Single-residue swaps in a 75-residue minibinder modelled against 15-hydroxyprostaglandin dehydrogenase

The target was 15-hydroxyprostaglandin dehydrogenase from Polyneoptera, an enzyme of the family that oxidises prostaglandins. Nothing here was measured in a laboratory: the structures were modelled, and each effect was called from a structure prediction model's own assessment of the interface.

Target sequence: MSIKGKTALVTGAAMGIGLEYVKALLKNGVQNVAVCDVDLRKGENAVRELQAEYGADRVIFIKTDVTNVAELEGAFKKTHTTFKALDIVINNAGVMDDGRWEIEIAINLNAVVRCTLLGLQYMGKDKGGKGGVVVNIASIAGLAPLAGTPVYVATKHAVIGLSRSFGLPYHFDRTGVRVLAMCPGVTDTSLISEAHHRQLRQDWGDEAGRELDELPMQKPESVAKGMMHLIEKGSSGSIWVAEGGEPVYEIHIPDRQTLRVE

Starting binder sequence: MSKYEELAEEYKGSDNETDMSAAAGALKGMAADDDDDDLDDDERAAIKELLAIYDRYIDTGDESLIDEFFAILNR

Structure prediction before any mutation:
Amino acid sequence: MSIKGKTALVTGAAMGIGLEYVKALLKNGVQNVAVCDVDLRKGENAVRELQAEYGADRVIFIKTDVTNVAELEGAFKKTHTTFKALDIVINNAGVMDDGRWEIEIAINLNAVVRCTLLGLQYMGKDKGGKGGVVVNIASIAGLAPLAGTPVYVATKHAVIGLSRSFGLPYHFDRTGVRVLAMCPGVTDTSLISEAHHRQLRQDWGDEAGRELDELPMQKPESVAKGMMHLIEKGSSGSIWVAEGGEPVYEIHIPDRQTLRVE
Amino acid sequence: MSKYEELAEEYKGSDNETDMSAAAGALKGMAADDDDDDLDDDERAAIKELLAIYDRYIDTGDESLIDEFFAILNR
């Protein structure tokens, strides 16, 4: 899929990696972007800067709590009525906050499910759409455990399962919508800098800090460059890693029958 | 009822940031449509005043501006 001339919706887009996705989309010639975030002031300020650079018609802000059904549905409707298209959905909103694990599950998993279903509704050929792409943001924590943040790890594993399932030919052949996942590694954002204060127990927070410190750090711009590759080239159901500032790469998840201990 | 009056009725009793953001979005649409004969001069002035209050809220985070916004919208 070419990014040029397309319409995108990005959640969690007021700051961090999400904002870098928006910037990379605009630099690559996307026609329109809906910036969705719960943080009104950061989101409006980010969009004002982008509008000053790219034009008021290219980007809008939509205040969106992804756990609020009406707000999330409203964000899709507003995007479609404003731009008359939707081609790209990036489900980026997420938190690392095992101390508030119920809201963490609601944001990292439930909202991603709903957002994926909305993407299929608006873009699906079986719903009168023209196809498109949904990229769900998992994590390298969706591929391996972390002792310090087990609930966060659970949510990110679930997002990979979701993406692989909706990415199967059964769905893609009917919808024309690719569903795939991006797994960022440790990235220089507020999510990482605040992780040690957001856990069920202090000793688990200390362990999360040690585990994350052992992993390579990267800039959000590196992840956003990888995202452009996923949108243009990623196959439906594929899982990709962006880690250590290196070019994004696809992984395979082994067949369960090869995983037997005996 | 004008588009402005419909908006004011929709947000009657509102007092929160989310409703202000949605209302501001609709007001920006009304402000961009110079050919809309549904709005009178008082309504056009109110739209301008409301969007200025919204911009000050974005710049400052002063929550008293939320109350001021809805007081004017429902005036």
């Amino acid at each position: 899929m070419s990014i040029k001339g397309k319409t995108a919706l990005v959640t969690g887009a007021a700051m961090g990696i999400g904002l870098e996705y928006v910037k990379a989309l605009l630099k690559n010639g996307v026609q329109n972007v809906a910036v969705c975030d719960v943080d009104l002031r950061k989101g409006e300020n980010a969009v004002r800067e982008l509008q000053a650079e790219y034009g008021a018609d290219r980007v809008i802000f939509i205040k969106t709590d992804v756990t609020n059904v009406a707000e999330l549905e409203g964000a899709f409707k507003k995007t479609h009525t404003t731009f008359k298209a939707l081609d790209i959905v990036i489900n980026n909103a997420g938190v690392m906050d095992d101390g508030r694990w119920e809201i963490e599950i609601a944001i990292n998993l439930n909202a991603v499910v709903r957002c994926t279903l909305l993407g299929l509704q608006y873009m699906g050929k079986d719903k009168g759409g023209k196809g498109g792409v949904v990229v769900n943001i998992a994590s390298i924590a969706g591929l391996a455990p972390l002792a310090g943040t087990p609930v966060y790890v659970a949510t990110k594993h679930a997002v990979i399962g979701l993406s692989r399932s909706f990415g199967l030919p059964y769905h893609f052949d009917r919808t024309g919508v690719r569903v795939l996942a991006m797994c960022p590694g440790v990235t220089d954002t507020s999510l990482i800098s605040e992780a040690h204060h957001r856990q069920l127990r202090q000793d688990w927070g200390d362990e999360a800090g040690r585990e994350l410190d052992e992993l390579p750090m990267q800039k959000p711009e590196s992840v956003a460059k990888g995202m452009m590759h996923l949108i243009e080239k990623g196959s439906s159901g594929s899982i990709w890693v962006a880690e250590g500032g290196e070019p994004v790469y696809e992984i395979h998840i082994p067949d369960r029958q090869t995983l037997r201990v005996e | 009822m004008s588009k402005y009056e419909e908006l004011a009725e929709e947000y009657k009793g509102s007092d929160n940031e989310t409703d202000m953001s949605a209302a501001a979005g609709a007001l920006k649409g009304m402000a961009a449509d110079d050919d809309d004969d549904d709005l009178d001069d008082d309504e056009r002035a109110a739209i301008k005043e409301l969007l200025a209050i919204y911009d000050r809220y974005i710049d400052t985070g002063d929550e008293s501006l939320i109350d001021e916004f809805f007081a004017i919208l429902n005036r």

In the starting design, the modelled contacts came from the binder's second and third helices. On helix 2, Glu17 and Ser21 lay against the target's Leu40, Thr18 hydrogen-bonded to the target's Lys63, and Lys28 formed a salt bridge with the target's Glu44. On helix 3, Tyr54 packed on target residues Leu40 and Glu44 and hydrogen-bonded to Glu44, while Tyr57 covered Leu40 and Arg41. Ile58 sat among Leu40, Arg41, Glu44 and Arg48 of the target, and its backbone hydrogen-bonded to Arg41. Asp55 and Asp59 both paired with the target's Arg48, and the backbone of Asp59 also reached Arg41. The site therefore offered the binder a greasy patch at Leu40 surrounded by charged side chains. Each round below tested one swap on the current lead, which at the outset was this design.

The first round tested Ile58Tyr on helix 3. The old isoleucine packed against the target's Leu40, Arg41, Glu44 and Arg48. The modelled interface deteriorated sharply, and the starting design remained the current lead. The model could not place the tyrosine variant with confidence, so there are no new contacts to interpret. A likely reason is size: a bulky ring may not fit where isoleucine had been enclosed.

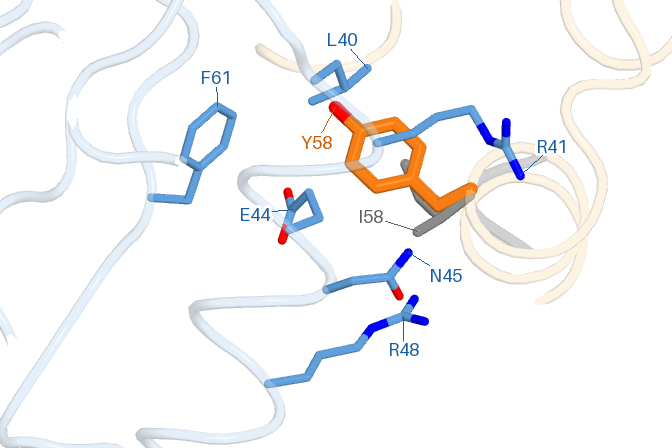
Close-up of Ile58Tyr laid onto the earlier design's pose, with the old side chain in gray, the new one in orange and target residues Leu40, Arg41, Glu44, Asn45, Arg48 and Phe61 in blue. Dashes in these pictures mark polar contacts in a single prediction; the text follows the consensus of the predictions, so the two can differ.

The next round took the same position in the other direction, with Ile58Val, again replacing a side chain that touched target residues Leu40, Arg41, Glu44 and Arg48. Predicted binding was improved, and this variant became the current lead. Val58 kept its packing on the target's Leu40 and Glu44, and the whole binder shifted. Helix 1 now took part: Glu10 formed a salt bridge with the target's Lys78 and packed on Thr81, and Tyr11 packed on Lys78. In exchange, Glu17 and Ser21 left the target's Leu40, and the Thr18 bond to Lys63 was dropped. The smaller side chain may have allowed this closer arrangement, though the model does not prove it.

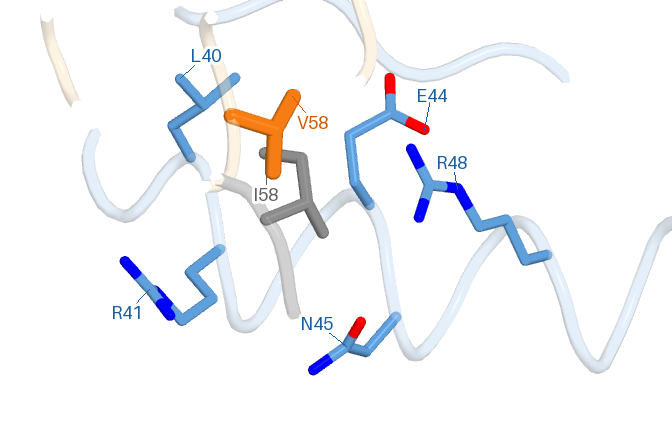
Close-up of Ile58Val with target residues Leu40, Arg41, Glu44, Asn45 and Arg48.

Tyr11Glu came next, on helix 1, where the tyrosine lay against the target's Lys78. The swap was predicted to impair binding, and the current lead was kept. Glu11 came only loosely near the target's Asn68. The pose moved, costing Glu10 its contacts with Lys78 and Thr81 and Glu17 its salt bridge with Lys63, while contacts like those of the starting design returned: Glu17 on Leu40, Thr18 to Lys63, and the backbone of Val58 to Arg41. Loss of the aromatic surface over Lys78 is a plausible cause.

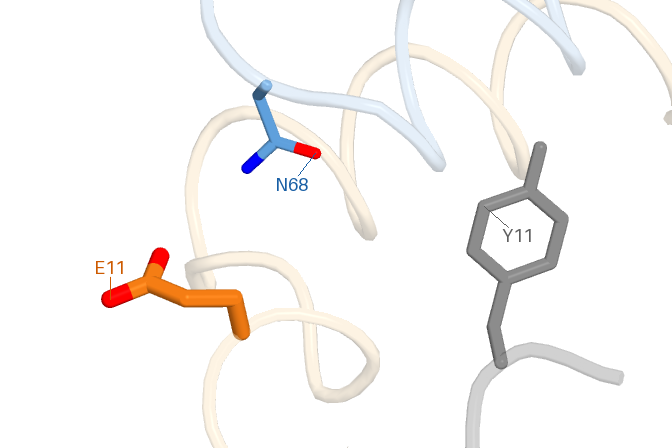
Close-up of Tyr11Glu, with the old binder laid onto the new pose, and target residue Asn68.

The following round tested Glu10Gln. Glu10 had held the target's Lys78 by a salt bridge and Thr81 by a hydrogen bond and packing. Predicted binding was reduced, and the current lead stood. Gln10 made no lasting contact with the target. The binder again shifted toward the older set of contacts, and both Tyr11 on Lys78 and the Glu17 salt bridge with Lys63 were lost. Glutamine is close to glutamate in size but has no charge, which probably matters beside a lysine.

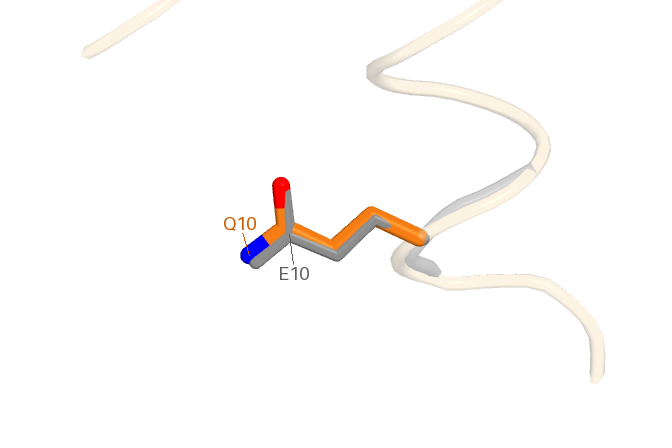
Close-up of Glu10Gln, with the old binder laid onto the new pose; no target residue lies close enough to be drawn.

Glu10Tyr then put an aromatic residue at the same place, giving up the same charged contact with the target's Lys78 and the bond to Thr81. The modelled interface deteriorated badly, so the current lead did not change. No reliable placement emerged for the variant. The missing negative charge is one likely contributor, and the bulk of the ring may be another.

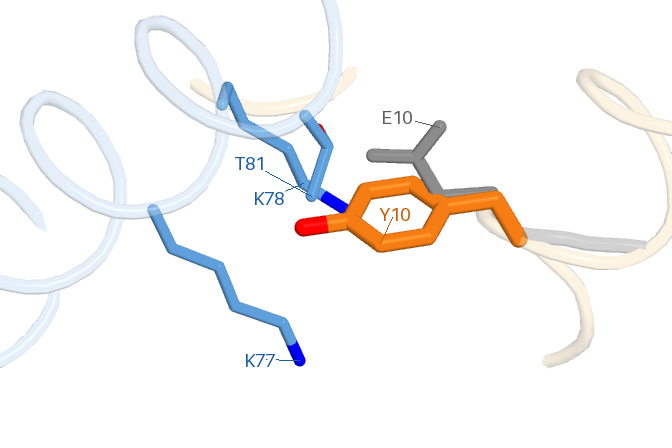
Close-up of Glu10Tyr laid onto the earlier design's pose, with target residues Lys77, Lys78 and Thr81.

Attention passed to helix 3 with Tyr54Asn. The tyrosine both packed on the target's Glu44 and hydrogen-bonded to it. This swap was predicted to impair binding severely, and it was not carried forward. The model gave no trustworthy pose for Asn54. Asparagine is polar but much smaller and has no ring, so it probably could not replace the tyrosine's packing.

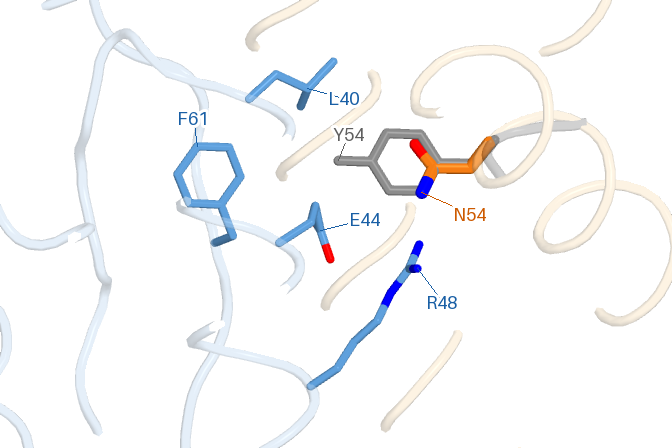
Close-up of Tyr54Asn laid onto the earlier design's pose, with target residues Leu40, Glu44, Arg48 and Phe61.

Leu39Ile followed, in a loop of the binder where the leucine had no steady contact with the target. Predicted binding was essentially unchanged, and the current lead was retained. Ile39 did not touch the target either. A swap between two similar greasy residues away from the interface would be expected to matter little.

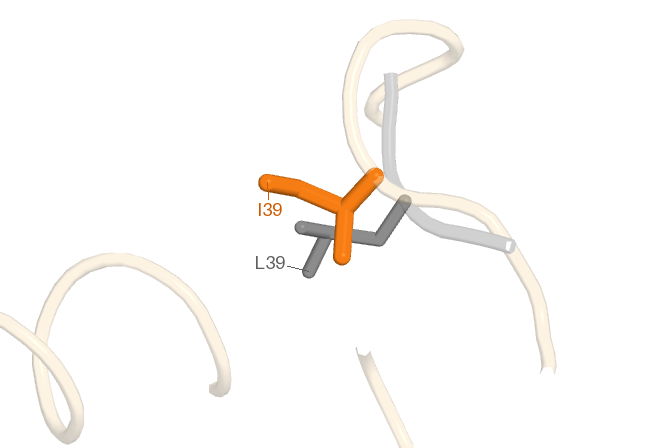
Close-up of Leu39Ile; no target residue lies close enough to be drawn.

The next round returned to position 58 with Val58Ala. Val58 packed on the target's Leu40 and Glu44. Predicted binding was reduced, and valine was kept in the current lead. Ala58 only skimmed Leu40 and Arg41, although Glu17 gained packing on Leu40. The likely reason is that alanine is too small to fill the space valine occupied.

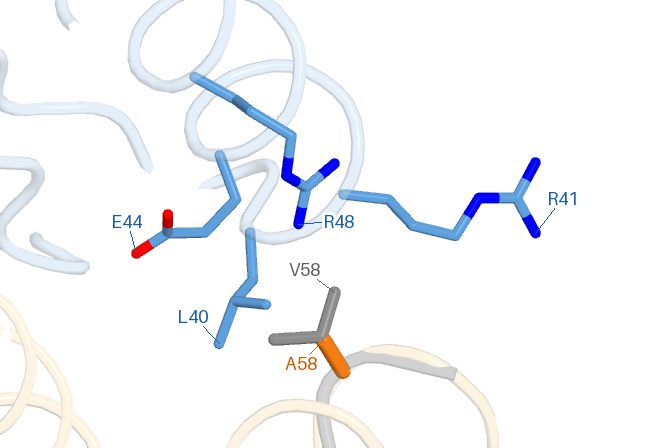
Close-up of Val58Ala with target residues Leu40, Arg41, Glu44 and Arg48.

Asp19Ser changed a helix 2 residue that passed near the target's Lys78 without a firm contact. The modelled interface deteriorated, and the swap was set aside. Ser19 had no steady partner. The pose shifted, Glu10 and Tyr11 came away from Lys78 and Thr81, and the contacts of Glu17 with Leu40, Thr18 with Lys63 and the Val58 backbone with Arg41 reappeared. Losing a negative charge near a lysine may have contributed, but so slight a contact leaves this uncertain.

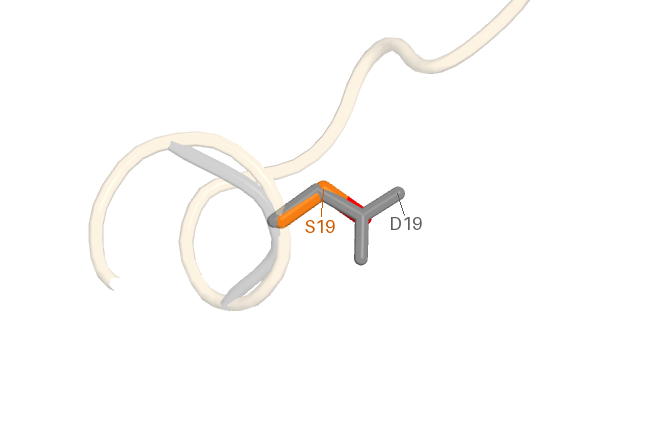
Close-up of Asp19Ser, with the old binder laid onto the new pose; no target residue lies close enough to be drawn.

Ala26Lys introduced a long, charged side chain on helix 2, where the alanine came near the target's Ile60 and Thr82. The swap was predicted to impair binding strongly, and the current lead stayed in place. No dependable pose was found. Lysine is both larger than alanine and charged, and either property could be unwelcome beside an isoleucine.

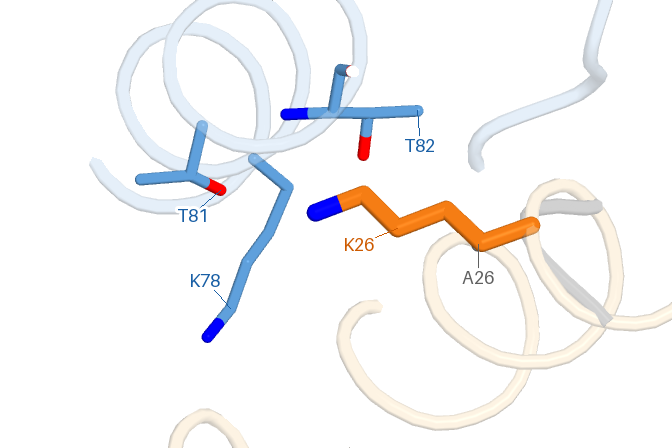
Close-up of Ala26Lys laid onto the earlier design's pose, with target residues Lys78, Thr81 and Thr82.

Lys28Phe was tried next. Lys28 formed a salt bridge with the target's Glu44, though it also lay near the like-charged Arg48. Predicted binding was greatly reduced, and lysine remained in the current lead. The phenylalanine variant could not be placed with confidence. Phenylalanine has no charge with which to answer Glu44, which is the simplest explanation.

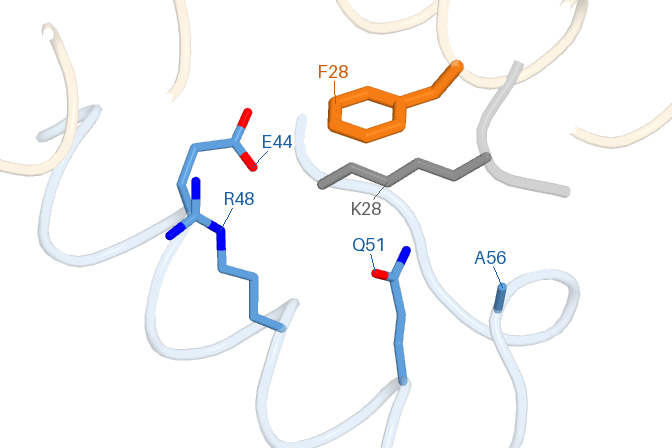
Close-up of Lys28Phe with target residues Glu44, Arg48, Gln51 and Ala56.

Gly25Ala added a single methyl group on helix 2, where the glycine ran close to the target's Ala56 and Ile60. For so small a change the effect was large: the modelled interface deteriorated markedly, and the current lead was kept. Ala25 ended up loosely near Lys78, the binder shifted, and the helix 1 contacts of Glu10 and Tyr11 disappeared. There may simply be no room for the extra methyl in the lead's pose.

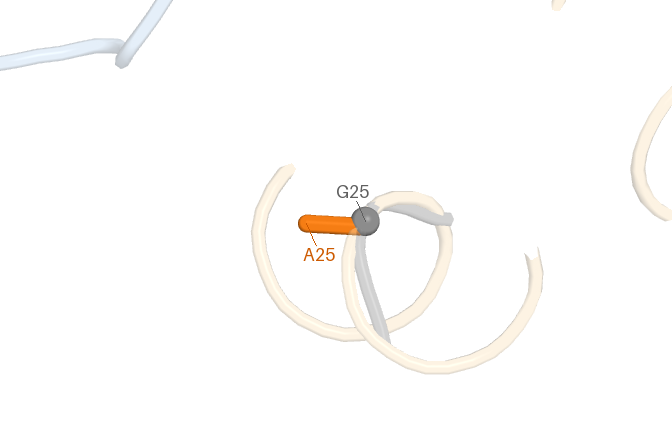
Close-up of Gly25Ala, with the old binder laid onto the new pose; no target residue lies close enough to be drawn.

Glu17Asp shortened an acidic side chain on helix 2 that packed on the target's Lys63 and formed a salt bridge with it. Predicted binding was improved, and the variant became the current lead, now carrying Ile58Val/Glu17Asp. Asp17 kept both the packing and the salt bridge, but came close to the target's Glu71, which has the same charge. The contacts therefore do not explain the gain; they show only that the shorter acid still served Lys63.

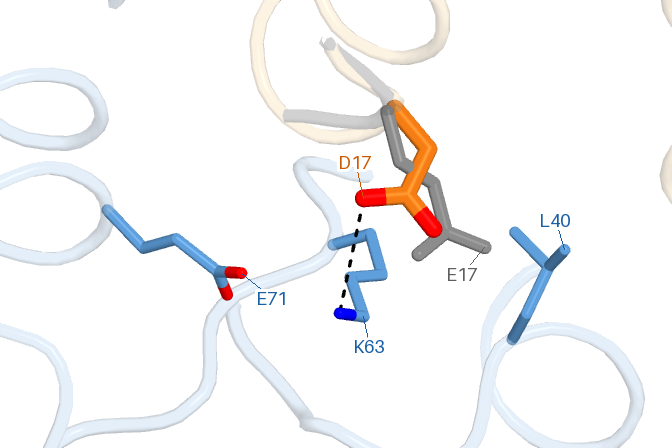
Close-up of Glu17Asp with target residues Leu40, Lys63 and Glu71.

Glu10Gln was then repeated on this new lead, where Glu10 still held the target's Lys78 and Thr81. The modelled interface deteriorated heavily, and glutamate was retained. This time no confident placement was obtained at all. The loss of charge opposite Lys78 remains the plainest reading.

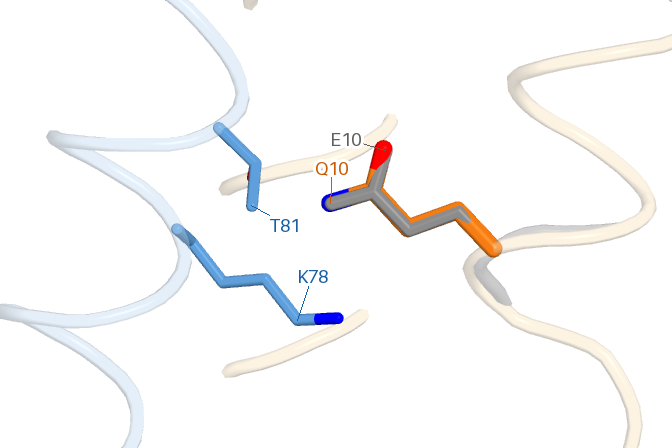
Close-up of Glu10Gln laid onto the earlier design's pose, with target residues Lys78 and Thr81.

Thr18Ser followed on helix 2. The threonine side chain hydrogen-bonded to the backbone of the target's Lys63 and to Glu71, and it packed on Glu71. Predicted binding was about the same, so the current lead was not replaced. Ser18 kept the bond to the Lys63 backbone and the packing on Glu71, and it exchanged the Glu71 hydrogen bond for one to Lys78. Nearby, Asp19 gained a salt bridge with Lys78 and Lys28 packed on Ala56, while Ser21 lost its packing on Ile62. Both residues carry a hydroxyl group, which probably accounts for the small difference.

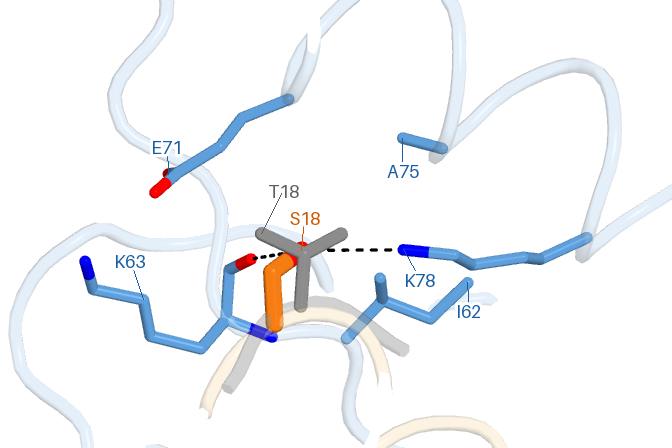
Close-up of Thr18Ser with target residues Ile62, Lys63, Glu71, Ala75 and Lys78.

Tyr54Gln tested a longer polar side chain in place of the tyrosine that packed on and hydrogen-bonded to the target's Glu44. The swap was predicted to impair binding, and tyrosine stayed in the current lead. Gln54 preserved the hydrogen bond but not the packing. That suggests the ring contributes something the hydrogen bond alone does not.

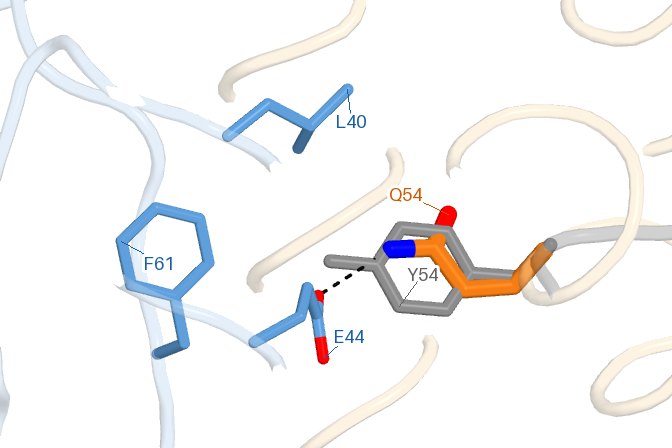
Close-up of Tyr54Gln with target residues Leu40, Glu44 and Phe61.

Tyr11Gln removed the ring that lay on the target's Lys78. Predicted binding fell by a large margin, and the current lead was unchanged. Gln11 found no steady contact. In the shifted pose Glu10 lost its hold on Thr81, while Asp17 moved onto Leu40 and away from Glu71. As with glutamate at this position, the absence of an aromatic surface is the probable cause.

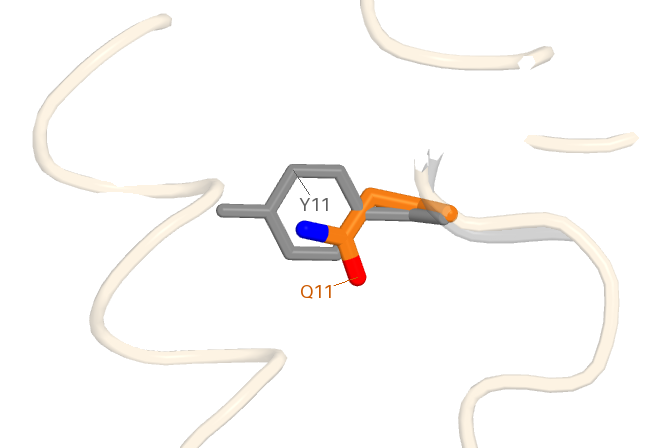
Close-up of Tyr11Gln, with the old binder laid onto the new pose; no target residue lies close enough to be drawn.

The last round tested Glu10Leu, which replaced the partner of the target's Lys78 and Thr81 with a greasy residue. The modelled interface deteriorated, and glutamate was kept. Leu10 made only slight contact with Lys78 and Thr81. Leucine can offer neither a charge nor a hydrogen bond from its side chain, in keeping with the other swaps at this position.

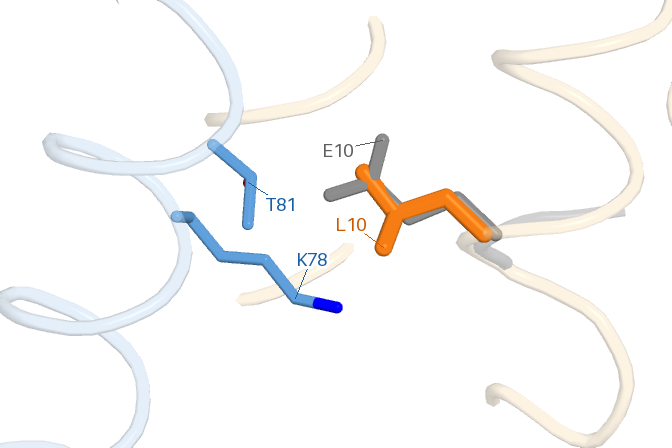
Close-up of Glu10Leu with target residues Lys78 and Thr81.

The best design overall was therefore the starting binder with Ile58Val/Glu17Asp, and it was predicted to bind far better than the starting design.

Final binder sequence: MSKYEELAEEYKGSDNDTDMSAAAGALKGMAADDDDDDLDDDERAAIKELLAIYDRYVDTGDESLIDEFFAILNR

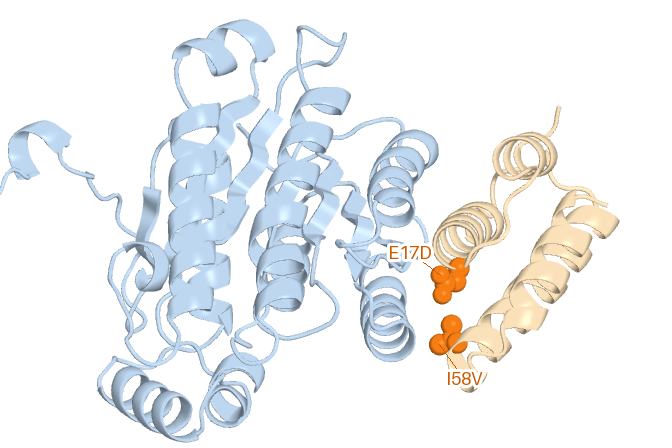
The whole final complex, with the target in pale blue, the binder in pale orange and the side chains that differ from the start as orange spheres.

Taken together, the predictions favor a binder that engages this target with all three helices. On helix 1, they favor glutamate at position 10, facing the target's Lys78 and Thr81; glutamine, tyrosine and leucine were all predicted to be worse. They favor tyrosine at position 11, where its ring covers Lys78 and neither glutamate nor glutamine could stand in.

On helix 2, an acid at position 17 suits the target's Lys63, with aspartate preferred over glutamate for reasons the contacts leave open. A small hydroxyl residue at position 18 can bond to the Lys63 backbone, and threonine and serine seem interchangeable there. Positions 25 and 26 are best left as glycine and alanine, since the bulkier residues tried were strongly disfavored. Lysine at position 28 was preferred to phenylalanine, but its role is less certain: in the final model it packs on the target's Gln51 near Arg48 and no longer pairs with Glu44.

On helix 3, tyrosine at position 54 appears to need both its ring and its hydrogen bond to Glu44. Position 58, against Leu40 and Glu44, favors a mid-sized greasy residue: valine over isoleucine, with alanine too small and tyrosine too large. Asp55, paired with the target's Arg48, looks well matched in charge but was never tested.

What to avoid follows from this: uncharged residues opposite Lys78 at position 10, loss of the rings at positions 11 and 54, and added bulk where helix 2 runs close to the target. Several of these swaps also moved the whole binder, so their effects may not belong to the altered side chain alone.